Our target is an EF-hand domain-containing protein from Anolis, and we begin with a helical minibinder of 71 residues.

Target sequence: MTKTKMETVADNIIDMFHNYSGQSKDSEKDTLDPVEFKKMIEVELPHFVKQVRDPKALENFFAKVDGNKNKHINFEEFMKLFGEFVVLSHEKFHHQEGGPHDHPHHH

Starting design: SDEEELEIYARIVRRRFAGGDSRLVRELQRILRNAPPDDRFLIFLLIMVLYSSGEYSIEEIVEMAREFANQ

A model of the two together, with the target as the first chain:
């Protein structure tokens, strides 16, 4: 049976996290250190990067999100961040569109 | 625009903390409003991530957001 679209989306998120996590010798498998986190954001979330003007602020943000202060973000912590970014993006979509969309997607 | 983004952040903060002390919700909104526009995005995301963790009270989130904004 072929995977559904939602199942494929979930696999892609997992794969994307794994493409960047666990690359350094000091990194635990399945986590992002600050270098890996920065690289992932720069490659995969260009709109996030456009809103971050100060590299120091990003480092401080990483330190605050890292609840264990072990200098790594695990998958669950990543998913919370990603989810909030998607919620914000969704709110921006509706605010910029002025409500329901203004034109059909098909013609 | 910066004002449209601030309105969006404020609306989400109000919605997420609707069961909390309204004075503290307004304080979070004030921290965002008083921050330079370039810093608001990360301050907002910090507030949301701390909320989503379920580990912090609104009082703690206010203090952490204030501390971050003053760096």
């Amino acid at each position: 049976m072929t995977k559904t679209k939602m199942e494929t989306v979930a696999d892609n998120i997992i794969d994307m996290f794994h493409n960047y996590s666990g690359q350094s010798k000091d990194s635990e498998k399945d986590t992002l250190d600050p270098v890996e986190f920065k690289k992932m954001i720069e490659v995969e979330l260009p709109h996030f990067v456009k809103q971050v003007r100060d590299p120091k602020a990003l480092e401080n943000f990483f330190a605050k999100v890292d609840g264990n202060k072990n200098k790594h973000i695990n998958f669950e912590e990543f998913m919370k961040l990603f989810g909030e970014f998607v919620v914000l993006s969704h709110e921006k979509f509706h605010h910029q569109e002025g409500g329901p969309h203004d034109h059909p997607h098909h013609h | 625009s910066d004002e449209e983004e601030l309105e969006i952040y404020a609306r989400i903060v109000r919605r997420r903390f609707a069961g909390g002390d309204s004075r503290l919700v307004r304080e979070l909104q004030r921290i965002l409003r008083n921050a330079p526009p370039d810093d608001r995005f990360l301050i907002f995301l910090l507030i949301m991530v701390l909320y989503s963790s379920g580990e912090y009270s609104i009082e703690e989130i206010v203090e952490m957001a204030r501390e971050f904004a003053n760096q």

The binder's third helix lays Phe41, Leu42 and Leu45 against a hydrophobic surface around the target's Phe48 and Phe61. Its first helix runs along the target's Glu84, Leu88, Glu91 and Lys92, while its fourth helix and tail reach the target's Asn60 and Lys64.

Every structure and outcome here is a computer prediction, not a measurement. We compare each design with the best so far, which we call the reference.

## Design 1: R11H

We start with the binder's Arg11, which forms a salt bridge with the target's Glu91. Our model estimates that R11H leaves binding about the same. Histidine only grazes Glu91, so this bridge seems dispensable, perhaps because the binder's Arg15 also pairs with that glutamate.

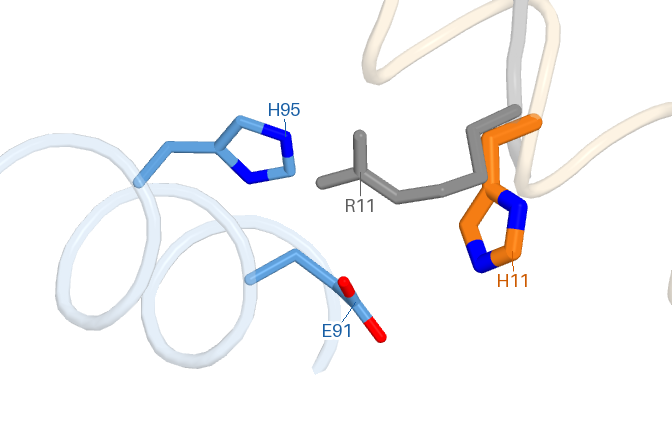
R11H beside the target's Glu91 and His95, with the old side chain gray, the new one orange and target residues blue. Each close-up shows one of several predicted models, with close polar atoms joined by dashes; some don't hold up in repeat predictions, and the text doesn't count them.

## Design 2: M48Y

The binder's Met48 rests against the target's Glu84. Our model suggests that M48Y severely hinders recognition. No reliable pose emerges, and a rigid ring may simply not fit where flexible methionine does.

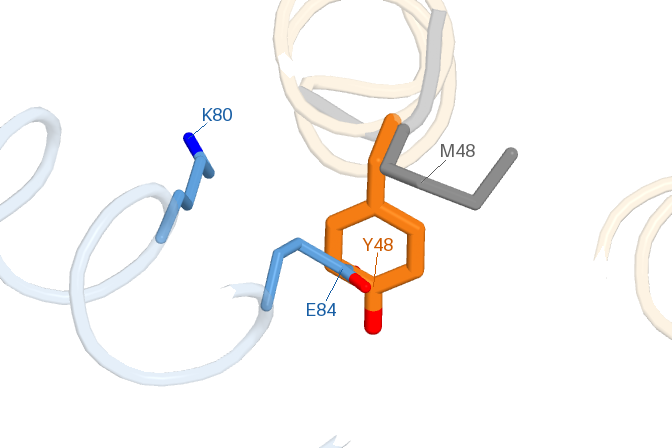
M48Y laid onto the earlier pose, near the target's Lys80 and Glu84.

## Design 3: F44Y

Also on the third helix, Phe44 touches the target's Leu88. With F44Y applied, predicted binding is enhanced, and this becomes our reference. Tyrosine keeps the same contact. Its hydroxyl may suit a partly exposed position, though no new interaction accounts for the gain.

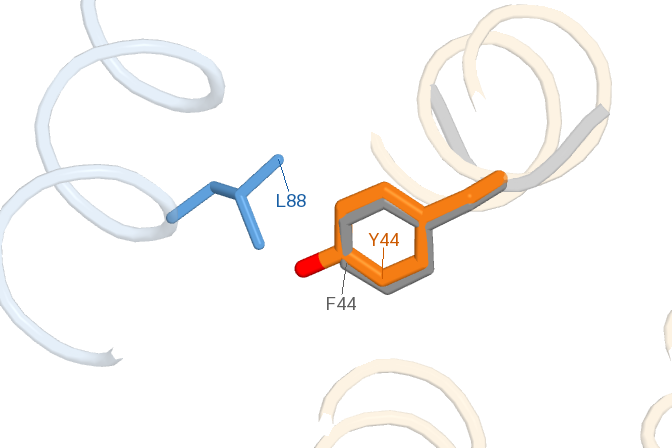
F44Y beside the target's Leu88.

## Design 4: Y9F

The binder's Tyr9 meets that same Leu88 from the first helix. Our model estimates that Y9F greatly diminishes binding. The ring still touches Leu88, but the pose shifts: the binder's Ile8 leaves the target's Lys92 and His95, and Ile12 trades the target's Glu91 for Glu84. The hydroxyl may help hold this helix in place.

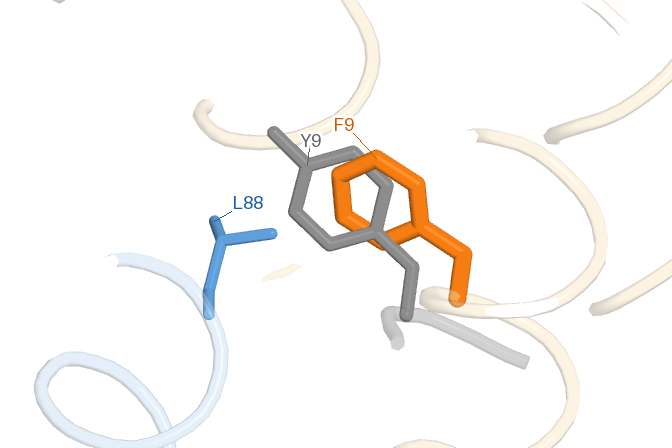
Y9F beside the target's Leu88, with the old binder laid onto the new pose.

## Design 5: R11M

We return to the binder's Arg11 and its bridge to the target's Glu91. Our model suggests that R11M strongly hinders recognition. Methionine finds no lasting contact. Since histidine is tolerated without the bridge, the likelier problem is a hydrophobic side chain in a polar spot.

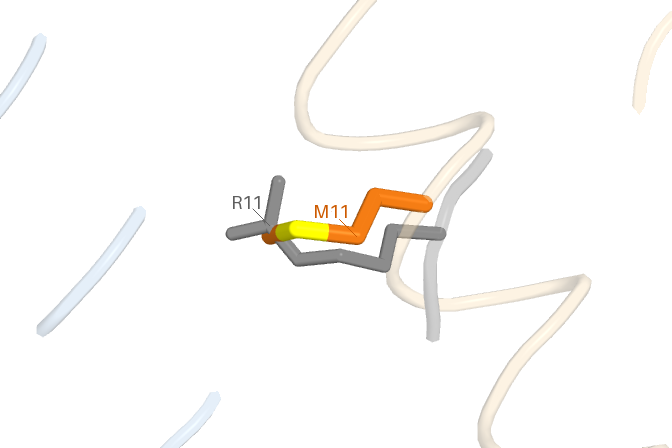
R11M, with the old binder laid onto the new pose and no target residue close enough to draw.

## Design 6: D38E and L46M

In the reference, Asp38 pairs with the target's Arg53, and Leu46 lies against the target's Phe61 and Lys64. With D38E and L46M applied, predicted binding is reduced. Both new residues keep their neighbors, but Glu38 forms no salt bridge. That loss could matter, as could methionine's extra flexibility; we cannot separate them.

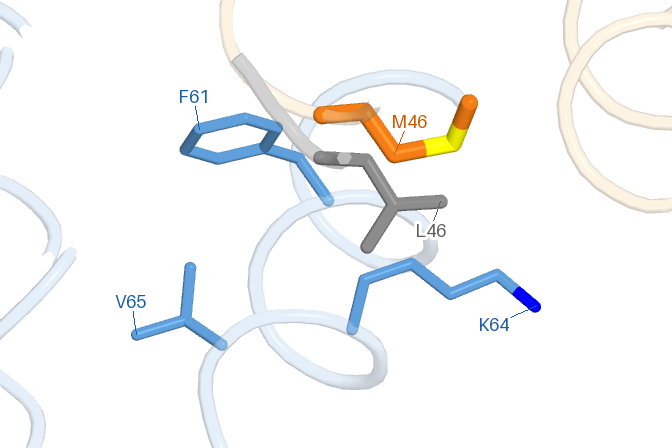
L46M with the target's Phe61, Lys64 and Val65.

## Design 7: I12S and L42I

The binder's Ile12 touches the target's Glu91, while Leu42 nestles among the target's Phe48, Val52, Ala57 and Phe61. Our model estimates that I12S with L42I leaves binding essentially unchanged, so the reference stays. Ser12 makes no steady contact, Ile42 loses only Phe48, and the binder's Arg11 drops its bridge. Position 12 appears forgiving, and isoleucine probably preserves enough hydrophobic packing.

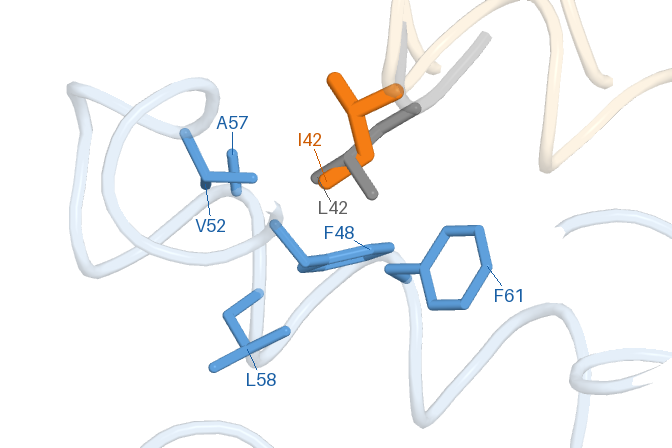
L42I among the target's Phe48, Val52, Ala57, Leu58 and Phe61.

## Design 8: E4N and L42Y

Here we change Leu42 in that same hydrophobic cluster, along with the binder's Glu4, which just brushes the target's His95. Our model suggests that E4N with L42Y severely hinders recognition. The binder has no dependable pose. Crowding by tyrosine is a plausible cause, although neither substitution is tested alone.

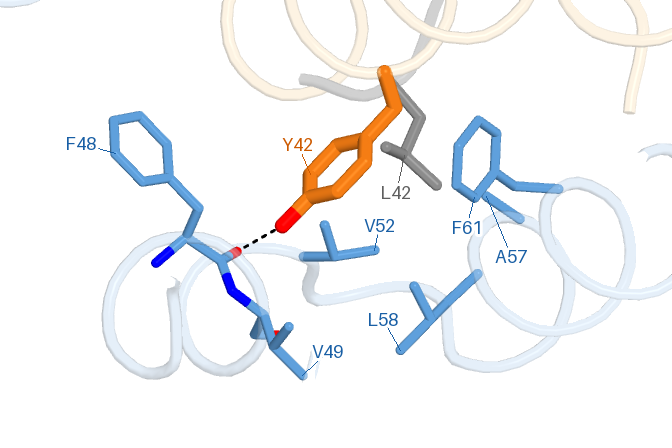
L42Y among the target's Phe48, Val49, Val52, Ala57, Leu58 and Phe61.

## Design 9: Q71K

The binder's last residue, Gln71, hydrogen-bonds to the target's Asn60. With Q71K applied, binding is expected to weaken. Lysine has no stable partner. It lacks glutamine's amide, and its charge may be unwelcome near the target's Lys64.

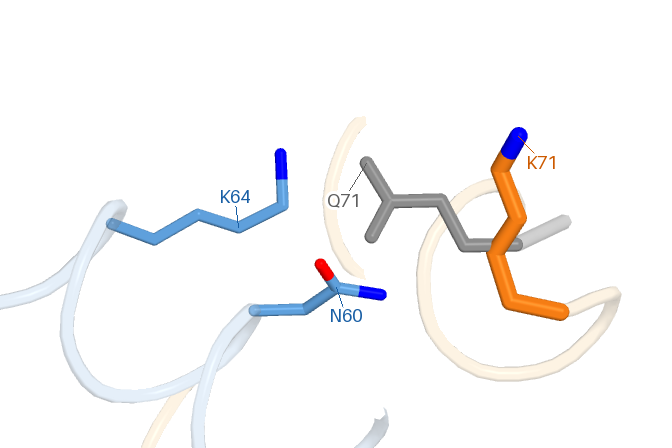
Q71K near the target's Asn60 and Lys64.

## Design 10: E4Y and F68D

The binder's Glu4 skims the target's His95, and Phe68 covers the target's Asn60 and Phe61. Our model estimates that E4Y with F68D sharply diminishes binding. Tyr4 now rests on His95, and Asp68 hydrogen-bonds to Asn60 but abandons Phe61. The pose shifts, pulling the binder's Ile8 off the target's Lys92 and His95. Losing aromatic packing may be costly, though either substitution could be responsible.

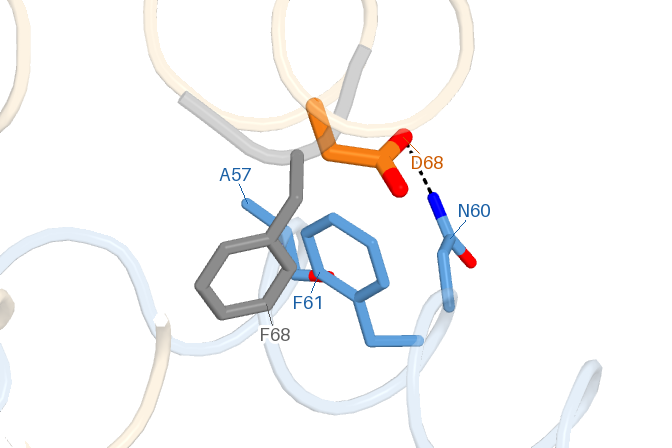
F68D near the target's Ala57, Asn60 and Phe61, with the old binder laid onto the new pose.

## Design 11: I8H and L45R

The binder's Ile8 leans on the target's Lys92 and His95, and Leu45 on the target's Phe48, Phe61 and Glu84. Our model suggests that I8H with L45R badly hinders recognition. No convincing pose remains. Burying arginine among aromatic rings is probably expensive, but the histidine may contribute too.

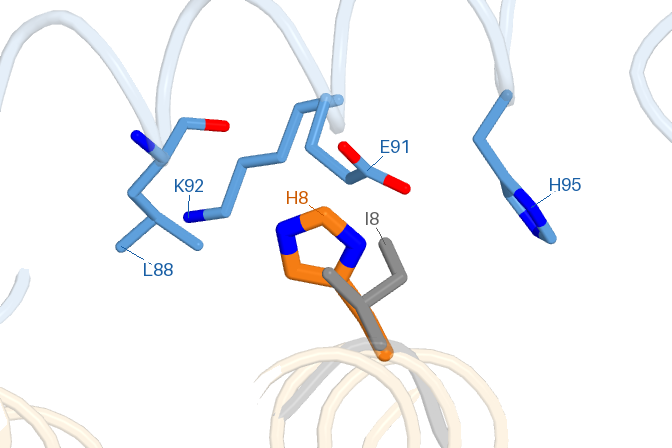
I8H laid onto the earlier pose, near the target's Leu88, Glu91, Lys92 and His95.

## Design 12: V49T

The binder's Val49 sits against the target's Val65 and Leu81. With V49T applied, predicted binding is enhanced, giving us a new reference that also carries F44Y. Threonine keeps both contacts, and the binder's Ser52 now packs against the target's Glu84, while Asp38 loses packing with the target's Arg53. A valine-shaped residue with a hydroxyl may suit this border between hydrophobic and charged surfaces.

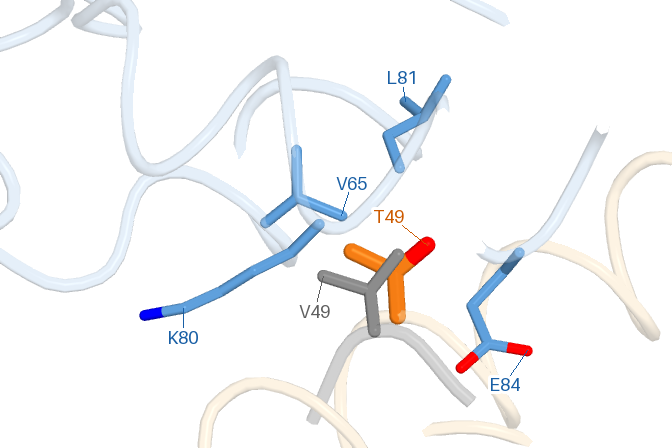
V49T with the target's Val65, Lys80, Leu81 and Glu84.

## Design 13: S52R

The binder's Ser52 touches the target's Lys80 and Glu84, hydrogen-bonding to the latter. Our model estimates that S52R greatly diminishes binding. Yet arginine keeps both neighbors and forms a salt bridge with Glu84. The contacts don't explain the drop; its bulk, or its charge beside Lys80, might.

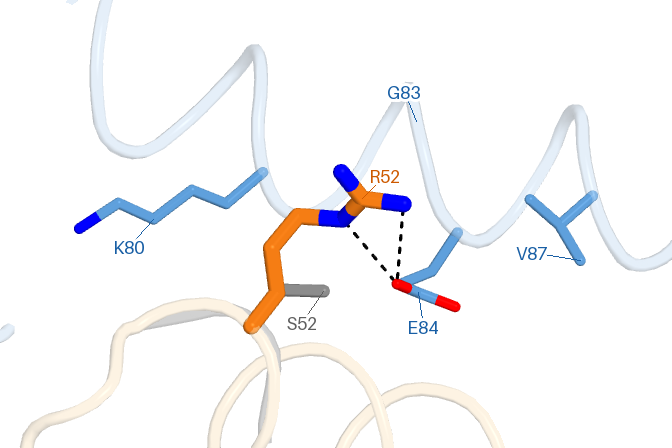
S52R near the target's Lys80, Gly83, Glu84 and Val87.

## Design 14: E27R and E55K

Neither the binder's Glu27, on its second helix, nor Glu55, in a loop, makes steady contact with the target. Our model suggests that E27R with E55K enhances recognition, and both join the reference. Arg27 still has no partner, but Lys55 bridges to the target's Glu77, and the binder's Thr49 gains the target's Lys80. Better charge complementarity is plausible, though we cannot credit either substitution alone.

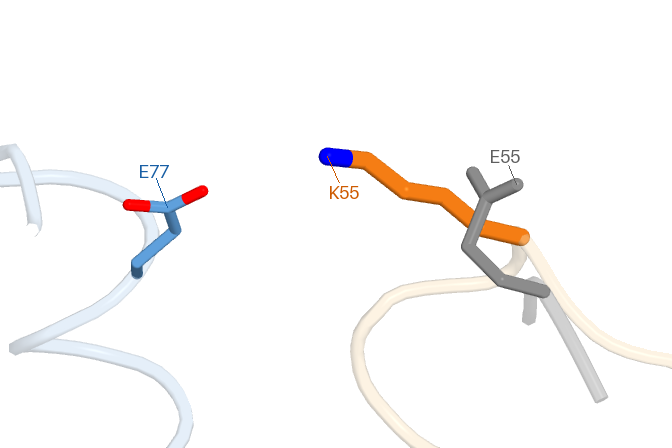
E55K beside the target's Glu77.

## Design 15: R16K and M64E

The binder's Arg16 pairs with the target's Glu84, and its Met64 hardly reaches the target's Lys64. With R16K and M64E applied, predicted binding is reduced. Both new residues form salt bridges with those partners, but the binder's Thr49, Ser52 and Lys55 lose contacts with the target's Lys80, Glu84 and Glu77, respectively. Lysine may organize this patch less well than arginine, though the substitutions arrive together.

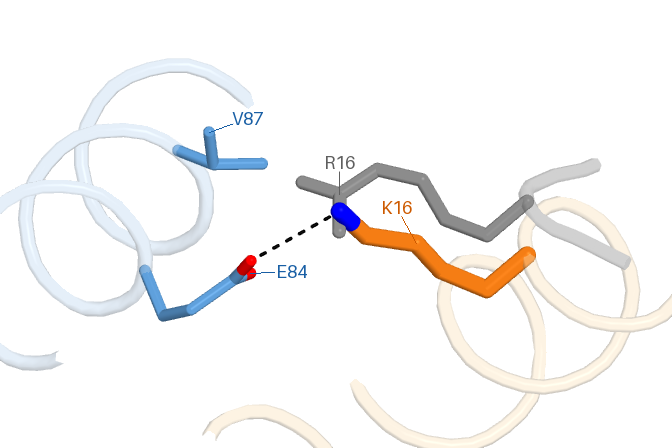
R16K near the target's Glu84 and Val87.

## Design 16: I12L

We revisit the binder's Ile12, against the target's Glu91. Our model estimates that I12L makes little difference to binding, and the reference stands. Leucine also reaches the target's Leu88, while the binder's Ser52 loses some packing and Gln71 its hydrogen bond. Again, position 12 looks permissive.

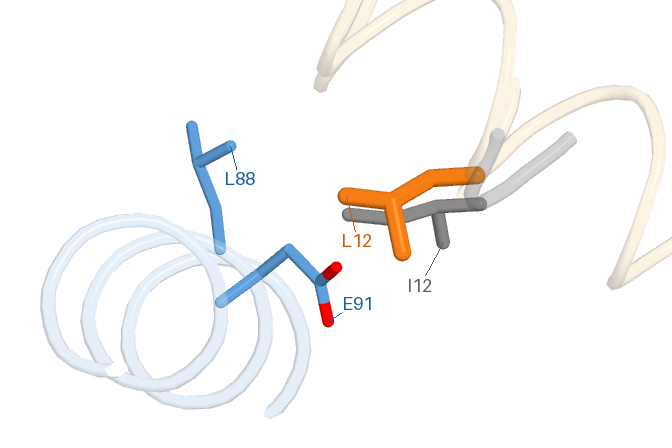
I12L with the target's Leu88 and Glu91.

## Design 17: S52R

Now S52R goes into the reference carrying Arg27 and Lys55, where Ser52 still touches the target's Lys80 and Glu84. Our model suggests that it strongly hinders recognition here too. The bridge to Glu84 forms, but the binder's Leu42 and Leu45 both lose the target's Phe48, despite a few new contacts elsewhere. Arginine may be too large to let the helix settle.

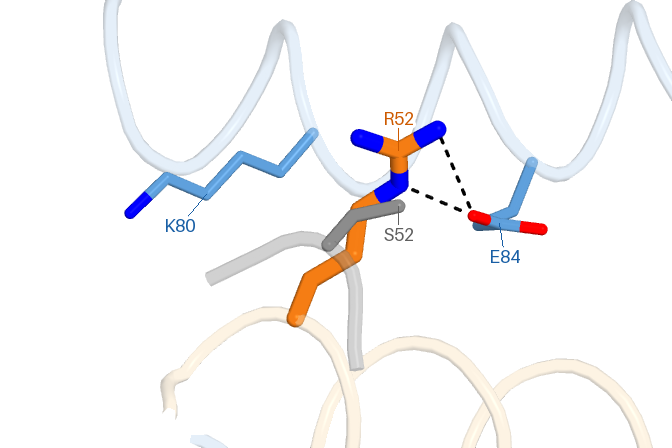
S52R beside the target's Lys80 and Glu84.

## Design 18: M64E

This time we change only the binder's Met64, at the fringe of the target's Lys64. With M64E applied, predicted binding is maintained, and we keep the reference. Glutamate bridges to Lys64, perhaps offsetting the contacts that the binder's Thr49 and Lys55 lose with the target's Lys80 and Glu77. This points to R16K, alone or in combination, as the liability in Design 15.

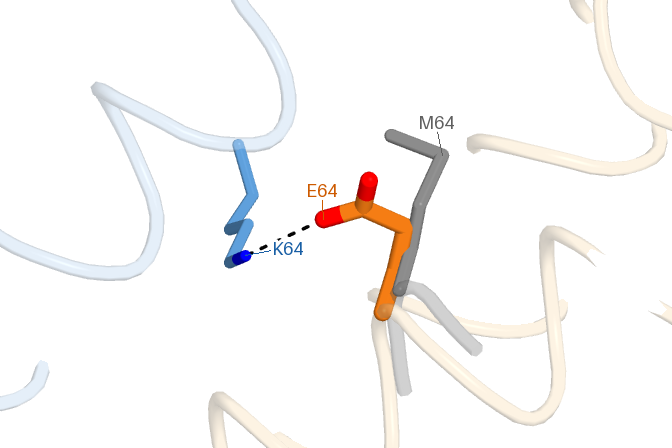
M64E beside the target's Lys64.

## What this target wants

Our best is Design 14, carrying E27R, F44Y, V49T and E55K. Its modelled interface is confident, and its predicted binding is far better than at the start.

Final design: SDEEELEIYARIVRRRFAGGDSRLVRRLQRILRNAPPDDRFLIYLLIMTLYSSGKYSIEEIVEMAREFANQ

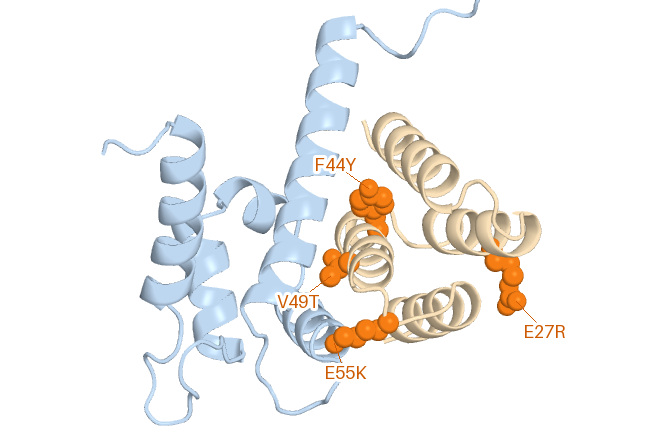
The final complex, with the target pale blue, the binder pale orange and side chains that differ from the start as orange spheres.

The predictions favor a hydrophobic center, with the binder's Phe41, Leu42, Leu45 and Leu46 covering the surface around the target's Phe48 and Phe61, flanked by the binder's Phe68. Toward the target's Leu88, they prefer tyrosine at binder positions 9 and 44. Along the target's charged stretch from Glu77 to Glu84, they favor a binder with flexible Met48, small hydroxyl-bearing Thr49 and Ser52, and probably Arg16. Reversing the charges at binder positions 27 and 55 helps as a pair. Position 11 seems to need polarity, position 71 prefers glutamine to lysine, and positions 12 and 64 have some latitude.

They argue against bulky replacements at binder positions 48 and 52 and, less certainly, against a large ring at 42 or a charge at 45 or 68. Above all, an extra salt bridge is no guarantee of better predicted binding: the side chain that makes it also has to fit.